Interviewer: The starting design is an 80-residue minibinder against the organic solvent tolerance-like N-terminal domain-containing protein from Myxococcia.

The target sequence, possibly a single domain, is MRACWAMFAGVWALASTAASTAQEKKLPKQPVEIRAERLRVEQKERRAVFEEAVEARQGTLTVRCRRLEVSYAGEKDRRARAGEILLMQFSGEVEIEQGERRGHCQQASYDRPAGILVCTGDPWVTEGPNRIAGERIEYLLEAGEVRVQRPRAVIRVEDTAPSHPEGKRP

The binder starts as PEILDDIEDIFVVIEIVIQALKKLKNKNKKKERNIENTPFEASLYEDGGNYRARLRIDGDTFIVVENDDGEFEVEDLPDD

Predicted starting complex, target first:
Amino acid sequence: MRACWAMFAGVWALASTAASTAQEKKLPKQPVEIRAERLRVEQKERRAVFEEAVEARQGTLTVRCRRLEVSYAGEKDRRARAGEILLMQFSGEVEIEQGERRGHCQQASYDRPAGILVCTGDPWVTEGPNRIAGERIEYLLEAGEVRVQRPRAVIRVEDTAPSHPEGKRP
Amino acid sequence: PEILDDIEDIFVVIEIVIQALKKLKNKNKKKERNIENTPFEASLYEDGGNYRARLRIDGDTFIVVENDDGEFEVEDLPDD
């Protein structure tokens, strides 16, 4: 009556744990590309620097800037796994495009543990004919929430059909 | 939102590239090849349920493969 134990308990426990980890990984469904004119790793500072014509793409998402600094965890960092990205700092005319969404700012920072992306330096976001600008735009990525400080919203007047008539619908 | 997933995928690529470059620096001390501050391109794709990335550094191609432990190993391709 003990043949079921080995088949029953040991395998399932290990498999369940592995499956849990895979769910958080979220493998990309489409190729991801990144390039820059220069890249270096400053290991003592635990920082990588991408410089000039920095561009990242996935599907319809494109991110561009002139400089990207990435801070990552060391072996003794208790907040994260060694090598895990902690902070990303974009500068030099940061542009984000995805479908009808476009964003721009002079500096952006992403605090990965907090899940907060902050754009400053004349930030603005558009989606179709609608535009929002301010002094600072925060994106709370987990919640999908956008916060704008000192907003200067500019909404296009819709005297006619939407800005994308029927012929523009893909 | 879908933009969160796309952004996180880009961060995964950046993490992989950083790990790969650190390993290449350690190996290339003997080769005296400059792999930093030169044109760089990487693409990340899935192969058999694991990540695989292709890096081009100053015209040289390197393959990065995710092993069973979730660590990334760099396969150095011969120059053509």

How does it sit?

Designer: Its first helix lays Ile10, Phe11, Ile14 and Ile18 against a largely hydrophobic sheet surface that includes the target's Phe50, Val70, Ile85 and Met88. Its first two strands form backbone hydrogen bonds along the target's Val32 to Leu39. Nothing here has been assayed; the structures and all effects on binding are model predictions.

Interviewer: What happens with leucine in place of Ile10 and methionine in place of Ile35?

Designer: The variant ranks lower. Ile10 originally rests on the target's Ala56 and Leu61, while Ile35 only grazes its Leu39. The variant has no reliable pose, so neither substitution can be singled out.

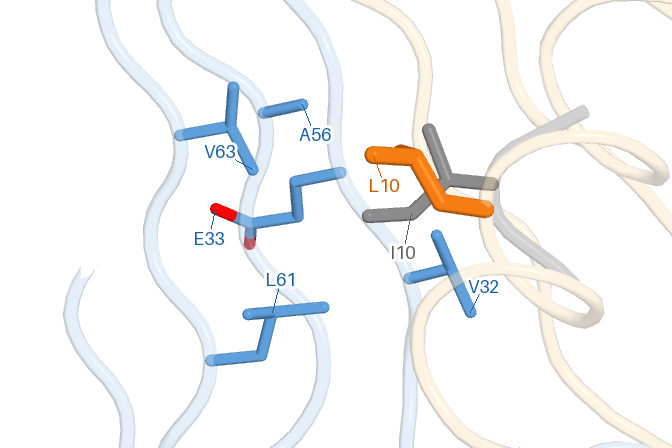
Leucine in place of Ile10 near the target's Val32, Ala56 and Leu61, with the old side chain gray, the new one orange and target residues blue. These views use one predicted model apiece and draw its polar contacts as dashes; some don't hold up in repeat predictions, and the text doesn't count them.

Interviewer: And leucine in place of Lys22, with tyrosine in place of Phe40?

Designer: This pair also ranks lower. Lys22 lies against the target's Val41, Gln43 and Tyr72, and Phe40 against its Leu39 and Phe50. A hydroxyl might suit that greasy spot poorly, but the variant's placement is too uncertain to tell.

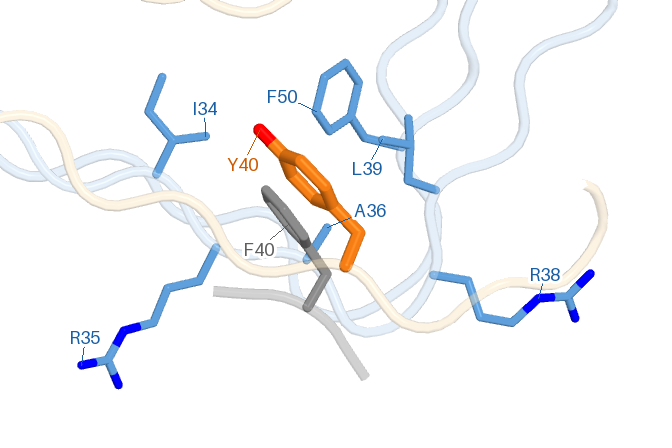
Tyrosine in place of Phe40, with the target's Ala36, Leu39 and Phe50.

Interviewer: What about aspartate in place of Ile7?

Designer: It ranks lower, with no dependable pose. Ile7 only brushes the target's Leu61, so lost packing explains little. A charge on the helix's hydrophobic face may be costly.

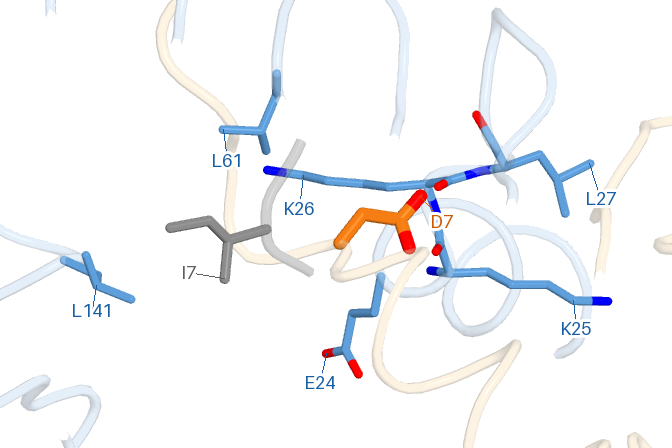
Aspartate in place of Ile7, overlaid on the earlier pose, with the target's Leu27, Leu61 and Leu141.

Interviewer: Alanine in place of Asp6, and tryptophan in place of Glu8?

Designer: Together they rank lower. Asp6 hydrogen-bonds to the target's Gln98, while Glu8 bonds to its Tyr110 and forms a salt bridge with its Arg112. Both carboxylates disappear, which may matter, though the new pose is unresolved.

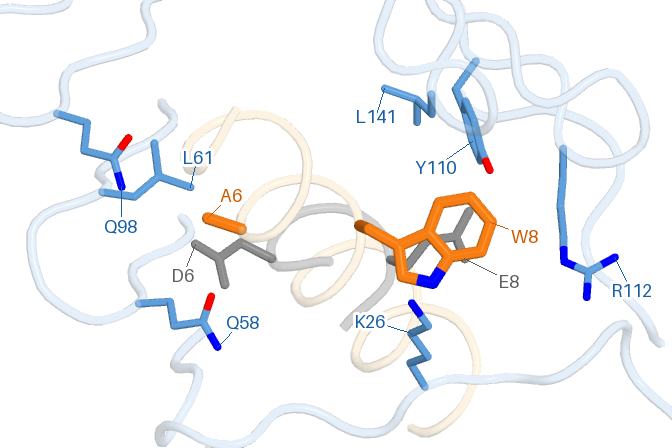
Alanine in place of Asp6 and tryptophan in place of Glu8, with the target's Gln98, Tyr110 and Arg112.

Interviewer: How does phenylalanine in place of Asn37 fare?

Designer: Lower than the starting design, which remains the best so far. The backbone bond to the target's Leu39 survives, and side-chain packing moves from its Arg40 to Leu39. The binder's Glu15 and Ile18 lose contacts, so the ring may shift the helix.

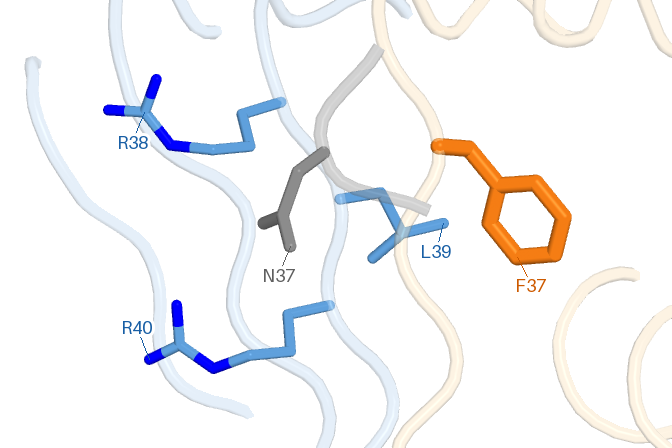
Phenylalanine in place of Asn37, with the target's Arg38, Leu39 and Arg40.

Interviewer: And valine in place of Phe40?

Designer: That ranks higher and becomes the best design so far. Valine keeps the backbone bond to the target's Ala36 and the packing on its Leu39 and Phe50, and now nestles against Ala36 too. A compact, beta-branched residue favors strand geometry and probably fits more easily.

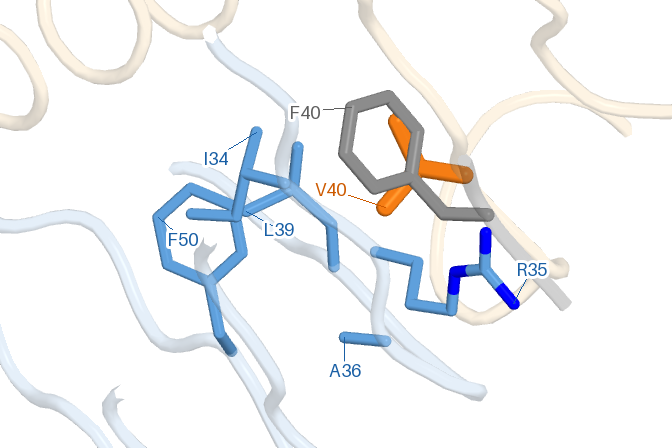
Valine in place of Phe40, with the target's Ala36, Leu39 and Phe50.

Interviewer: What does valine in place of Ile14 do?

Designer: The ranking stays about level, so Ile14 remains. The shorter side chain still reaches the target's Phe50, Val70 and Ile85, but loses its Ile34 and Met88. The surviving contacts apparently suffice.

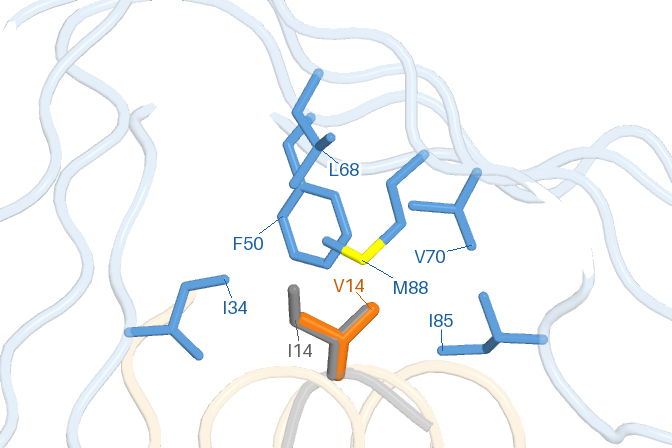
Valine in place of Ile14, with the target's Ile34, Phe50, Val70, Ile85 and Met88.

Interviewer: Isoleucine in place of Phe11, with arginine in place of Ser43?

Designer: The variant ranks higher, and both substitutions carry forward. Ile11 keeps the ring's contacts with the target's Met88 and Tyr110 and adds its Ile85 and Arg112. Where serine hardly reached the target, Arg43 lies on its Pro31 and forms a salt bridge with its Glu33. Either the packing or the charge pairing could be responsible.

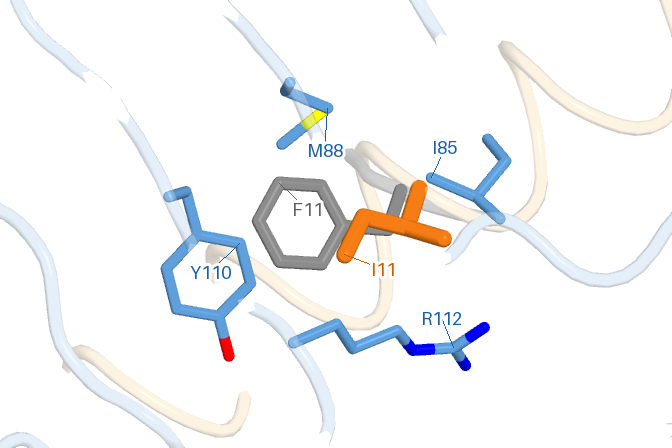
Isoleucine in place of Phe11, with the target's Ile85, Met88, Tyr110 and Arg112.

Interviewer: Take phenylalanine in place of Asp6, leucine in place of Ile7 and valine in place of Asn34.

Designer: That combination ranks lower than the best design so far. Phe6 trades the hydrogen bond to the target's Gln98 for broader packing, Leu7 adds the target's Phe90, and Val34 meets its Arg40. The binder's Ile3, Leu4 and Ile10 lose contacts, but nothing clearly explains the drop.

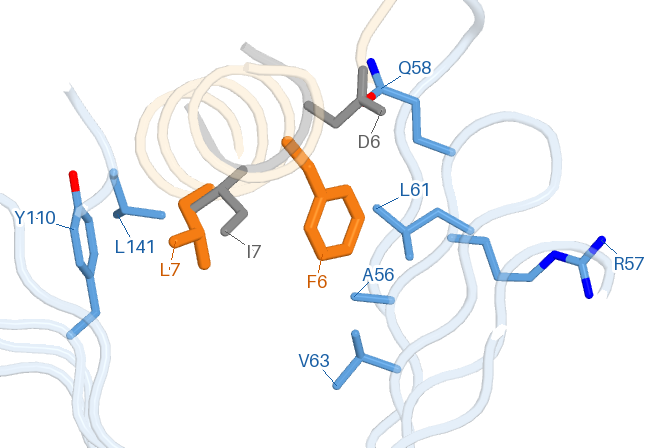
Phenylalanine in place of Asp6 and leucine in place of Ile7, with the target's Ala56, Leu61, Val63 and Tyr110.

Interviewer: What about aspartate in place of Arg33?

Designer: It ranks far lower. The loop arginine has no steady contact in the best design so far, whereas aspartate gains a backbone bond to the target's Gln43 and a salt bridge with its Lys44. Meanwhile the binder's Val17 and Ile18 lose the target's Phe50 and Val70. Perhaps the new attraction comes at the expense of central packing.

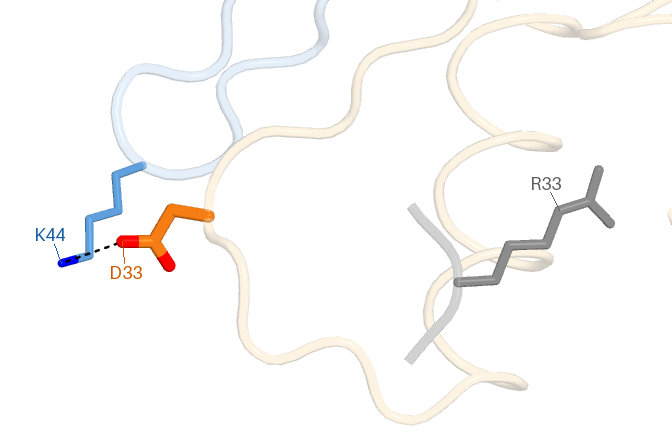
Aspartate in place of Arg33 beside the target's Lys44, with the old binder overlaid on the new pose.

Interviewer: And phenylalanine in place of Asp6 alone?

Designer: It ranks about the same and is not kept. The ring spreads over the target's Ala56, Arg57, Thr62 and Val63 while retaining its Gln58 and Leu61. That may offset the lost Gln98 bond, which the binder's Glu2 takes over.

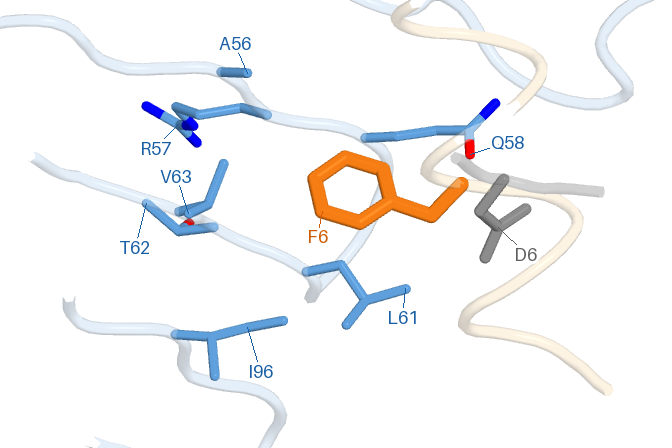
Phenylalanine in place of Asp6, with the target's Ala56, Gln58, Leu61 and Val63.

Interviewer: Suppose phenylalanine in place of Asp6 comes with glutamine in place of Lys22 and alanine in place of Asn37.

Designer: This ranks higher, and all three enter the best design so far. Phe6 covers much the same patch. Gln22 hydrogen-bonds to the target's Gln43, where lysine only packed, and Ala37 keeps the backbone bond to its Leu39 while letting go of its Arg38. Since Phe6 alone is neutral, the gain presumably needs one or both companions.

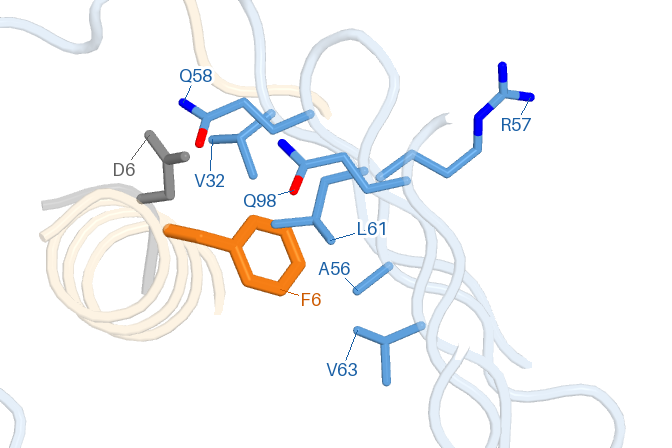
Phenylalanine in place of Asp6, with the target's Val32, Ala56, Leu61 and Gln98.

Interviewer: How about leucine in place of Ile10 by itself?

Designer: The ranking hardly moves, and Ile10 stays. Leucine adds the target's Ile34 and Met88 to its Val32 and Ala56, but the binder's Glu15 loses its salt bridge with the target's Arg112. In this background, either aliphatic shape seems acceptable.

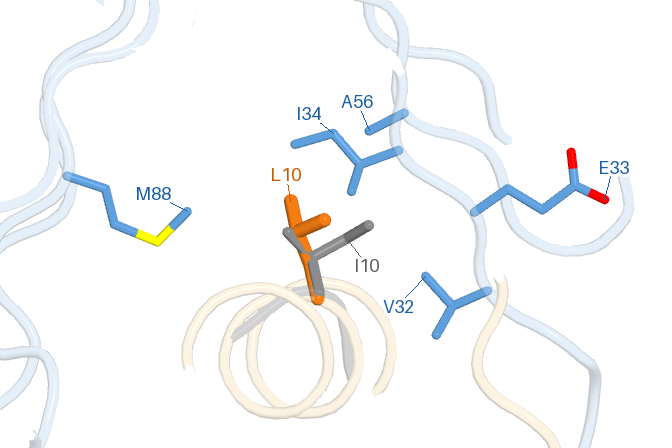
Leucine in place of Ile10, with the target's Val32, Ile34, Ala56 and Met88.

Interviewer: Phenylalanine in place of Tyr51?

Designer: It comes out level, so tyrosine remains. The hydrogen bond to the backbone of the target's Lys26 goes, but the ring still packs along its Lys25 to Pro28. The hydroxyl looks dispensable.

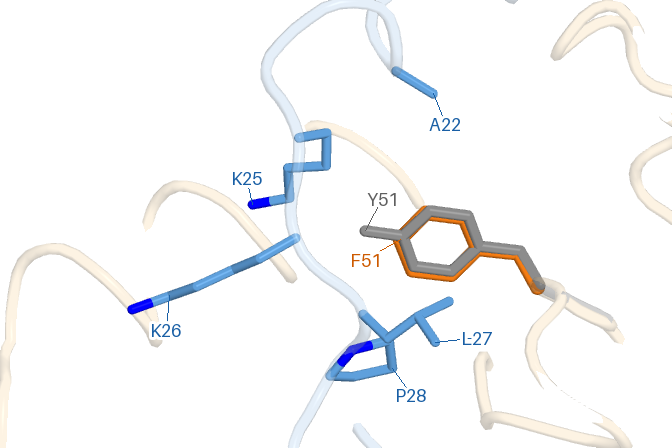
Phenylalanine in place of Tyr51, with the target's Lys26, Leu27 and Pro28 and the old binder overlaid on the new pose.

Interviewer: What of aspartate in place of Glu8, tyrosine in place of Arg43 and histidine in place of Tyr51?

Designer: The rank is essentially unchanged, and none is adopted. The shorter Asp8 loses the bonds to the target's Tyr110 and Arg112. Tyr43 keeps packing on the target's Pro31 and Glu33 without a salt bridge, and His51 bonds to the backbone of its Pro28 instead of Lys26. Those salt bridges appear nonessential here.

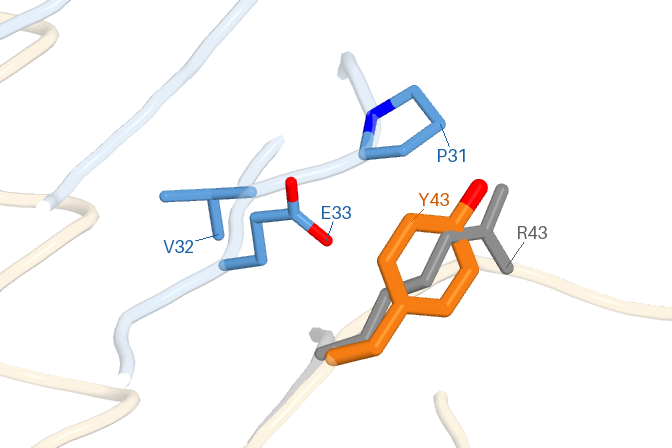
Tyrosine in place of Arg43, with the target's Pro31, Val32 and Glu33.

Interviewer: And glutamate in place of Val13, aspartate in place of Asn34 and valine in place of Leu44?

Designer: They rank on a par with the best design so far, which stands. Glu13 reaches further than valine and bonds to the backbone of the target's Ile34, while Asp34 puts negative charge near its Glu42 and Glu45. These effects may cancel. Val44 preserves leucine's backbone bond and packing with the target's Val32.

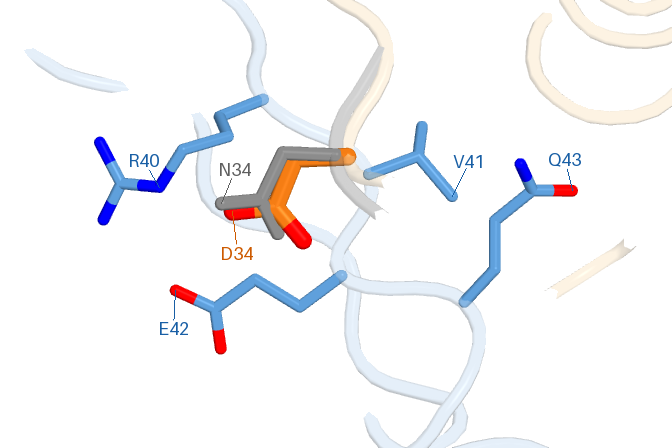
Aspartate in place of Asn34, with the target's Arg40 and Glu42.

Interviewer: Valine in place of Asn34 alone?

Designer: Again the rank holds steady, and asparagine stays. Valine keeps contact with the target's Arg40 and drops its Glu42, suggesting a tolerant position.

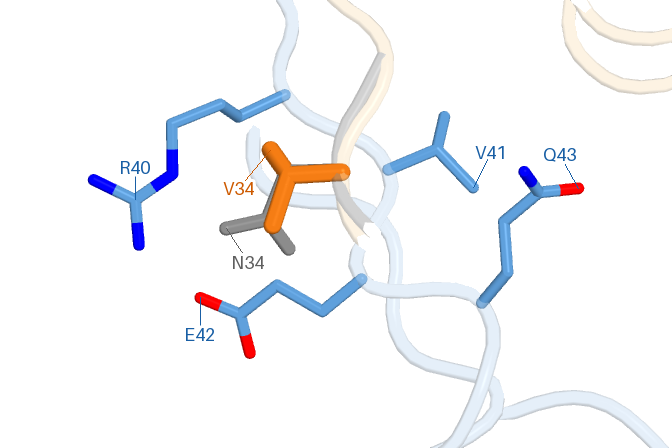
Valine in place of Asn34, with the target's Arg40, Val41 and Glu42.

Interviewer: What happens with lysine in place of Leu21 and valine in place of Ala42?

Designer: The variant ranks far lower. Leu21 rests on the target's Leu39, whereas lysine moves to its Val41. Val42 keeps the backbone bond to the target's Ile34, but the binder's Ile14 loses contact with that residue. Charge amid hydrophobic packing, crowding beside the strand, or both could be responsible.

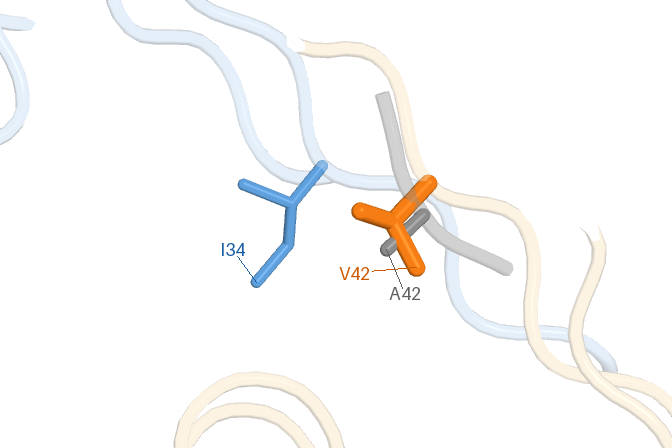
Valine in place of Ala42, with the target's Ile34.

Interviewer: Which design is best overall?

Designer: The one carrying Phe6, Ile11, Gln22, Ala37, Val40 and Arg43. It ranks far higher than the start, with a confidently predicted interface.

Its sequence is PEILDFIEDIIVVIEIVIQALQKLKNKNKKKERNIEATPVEARLYEDGGNYRARLRIDGDTFIVVENDDGEFEVEDLPDD

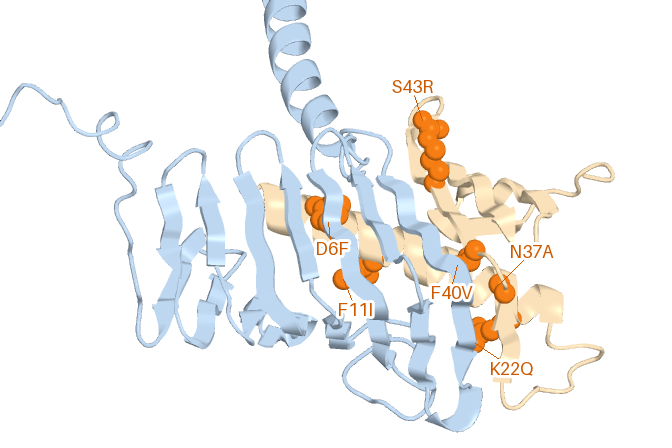
The whole final complex, with the target pale blue, the binder pale orange and side chains that differ from the start as orange spheres.

Interviewer: What does this target want from a binder?

Designer: The predictions favor a helix with aliphatic side chains at binder positions 10, 11, 14, 18 and 21, covering the target's hydrophobic sheet, with room for an aromatic ring at 6. Alongside it, binder residues 35, 37, 40, 42 and 44 pair their backbones with the target's strand, and compact valine is preferred to phenylalanine at 40. At the rim, the best design uses Glu8 and Glu15 against the target's Arg112, Gln22 against its Gln43, and Arg43 against its Glu33, although several such polar contacts look replaceable.

The predictions argue against aspartate at binder positions 7 or 33, phenylalanine at 37, and lysine at 21 combined with valine at 42. A new contact seems worthwhile only when the helix's central packing survives it.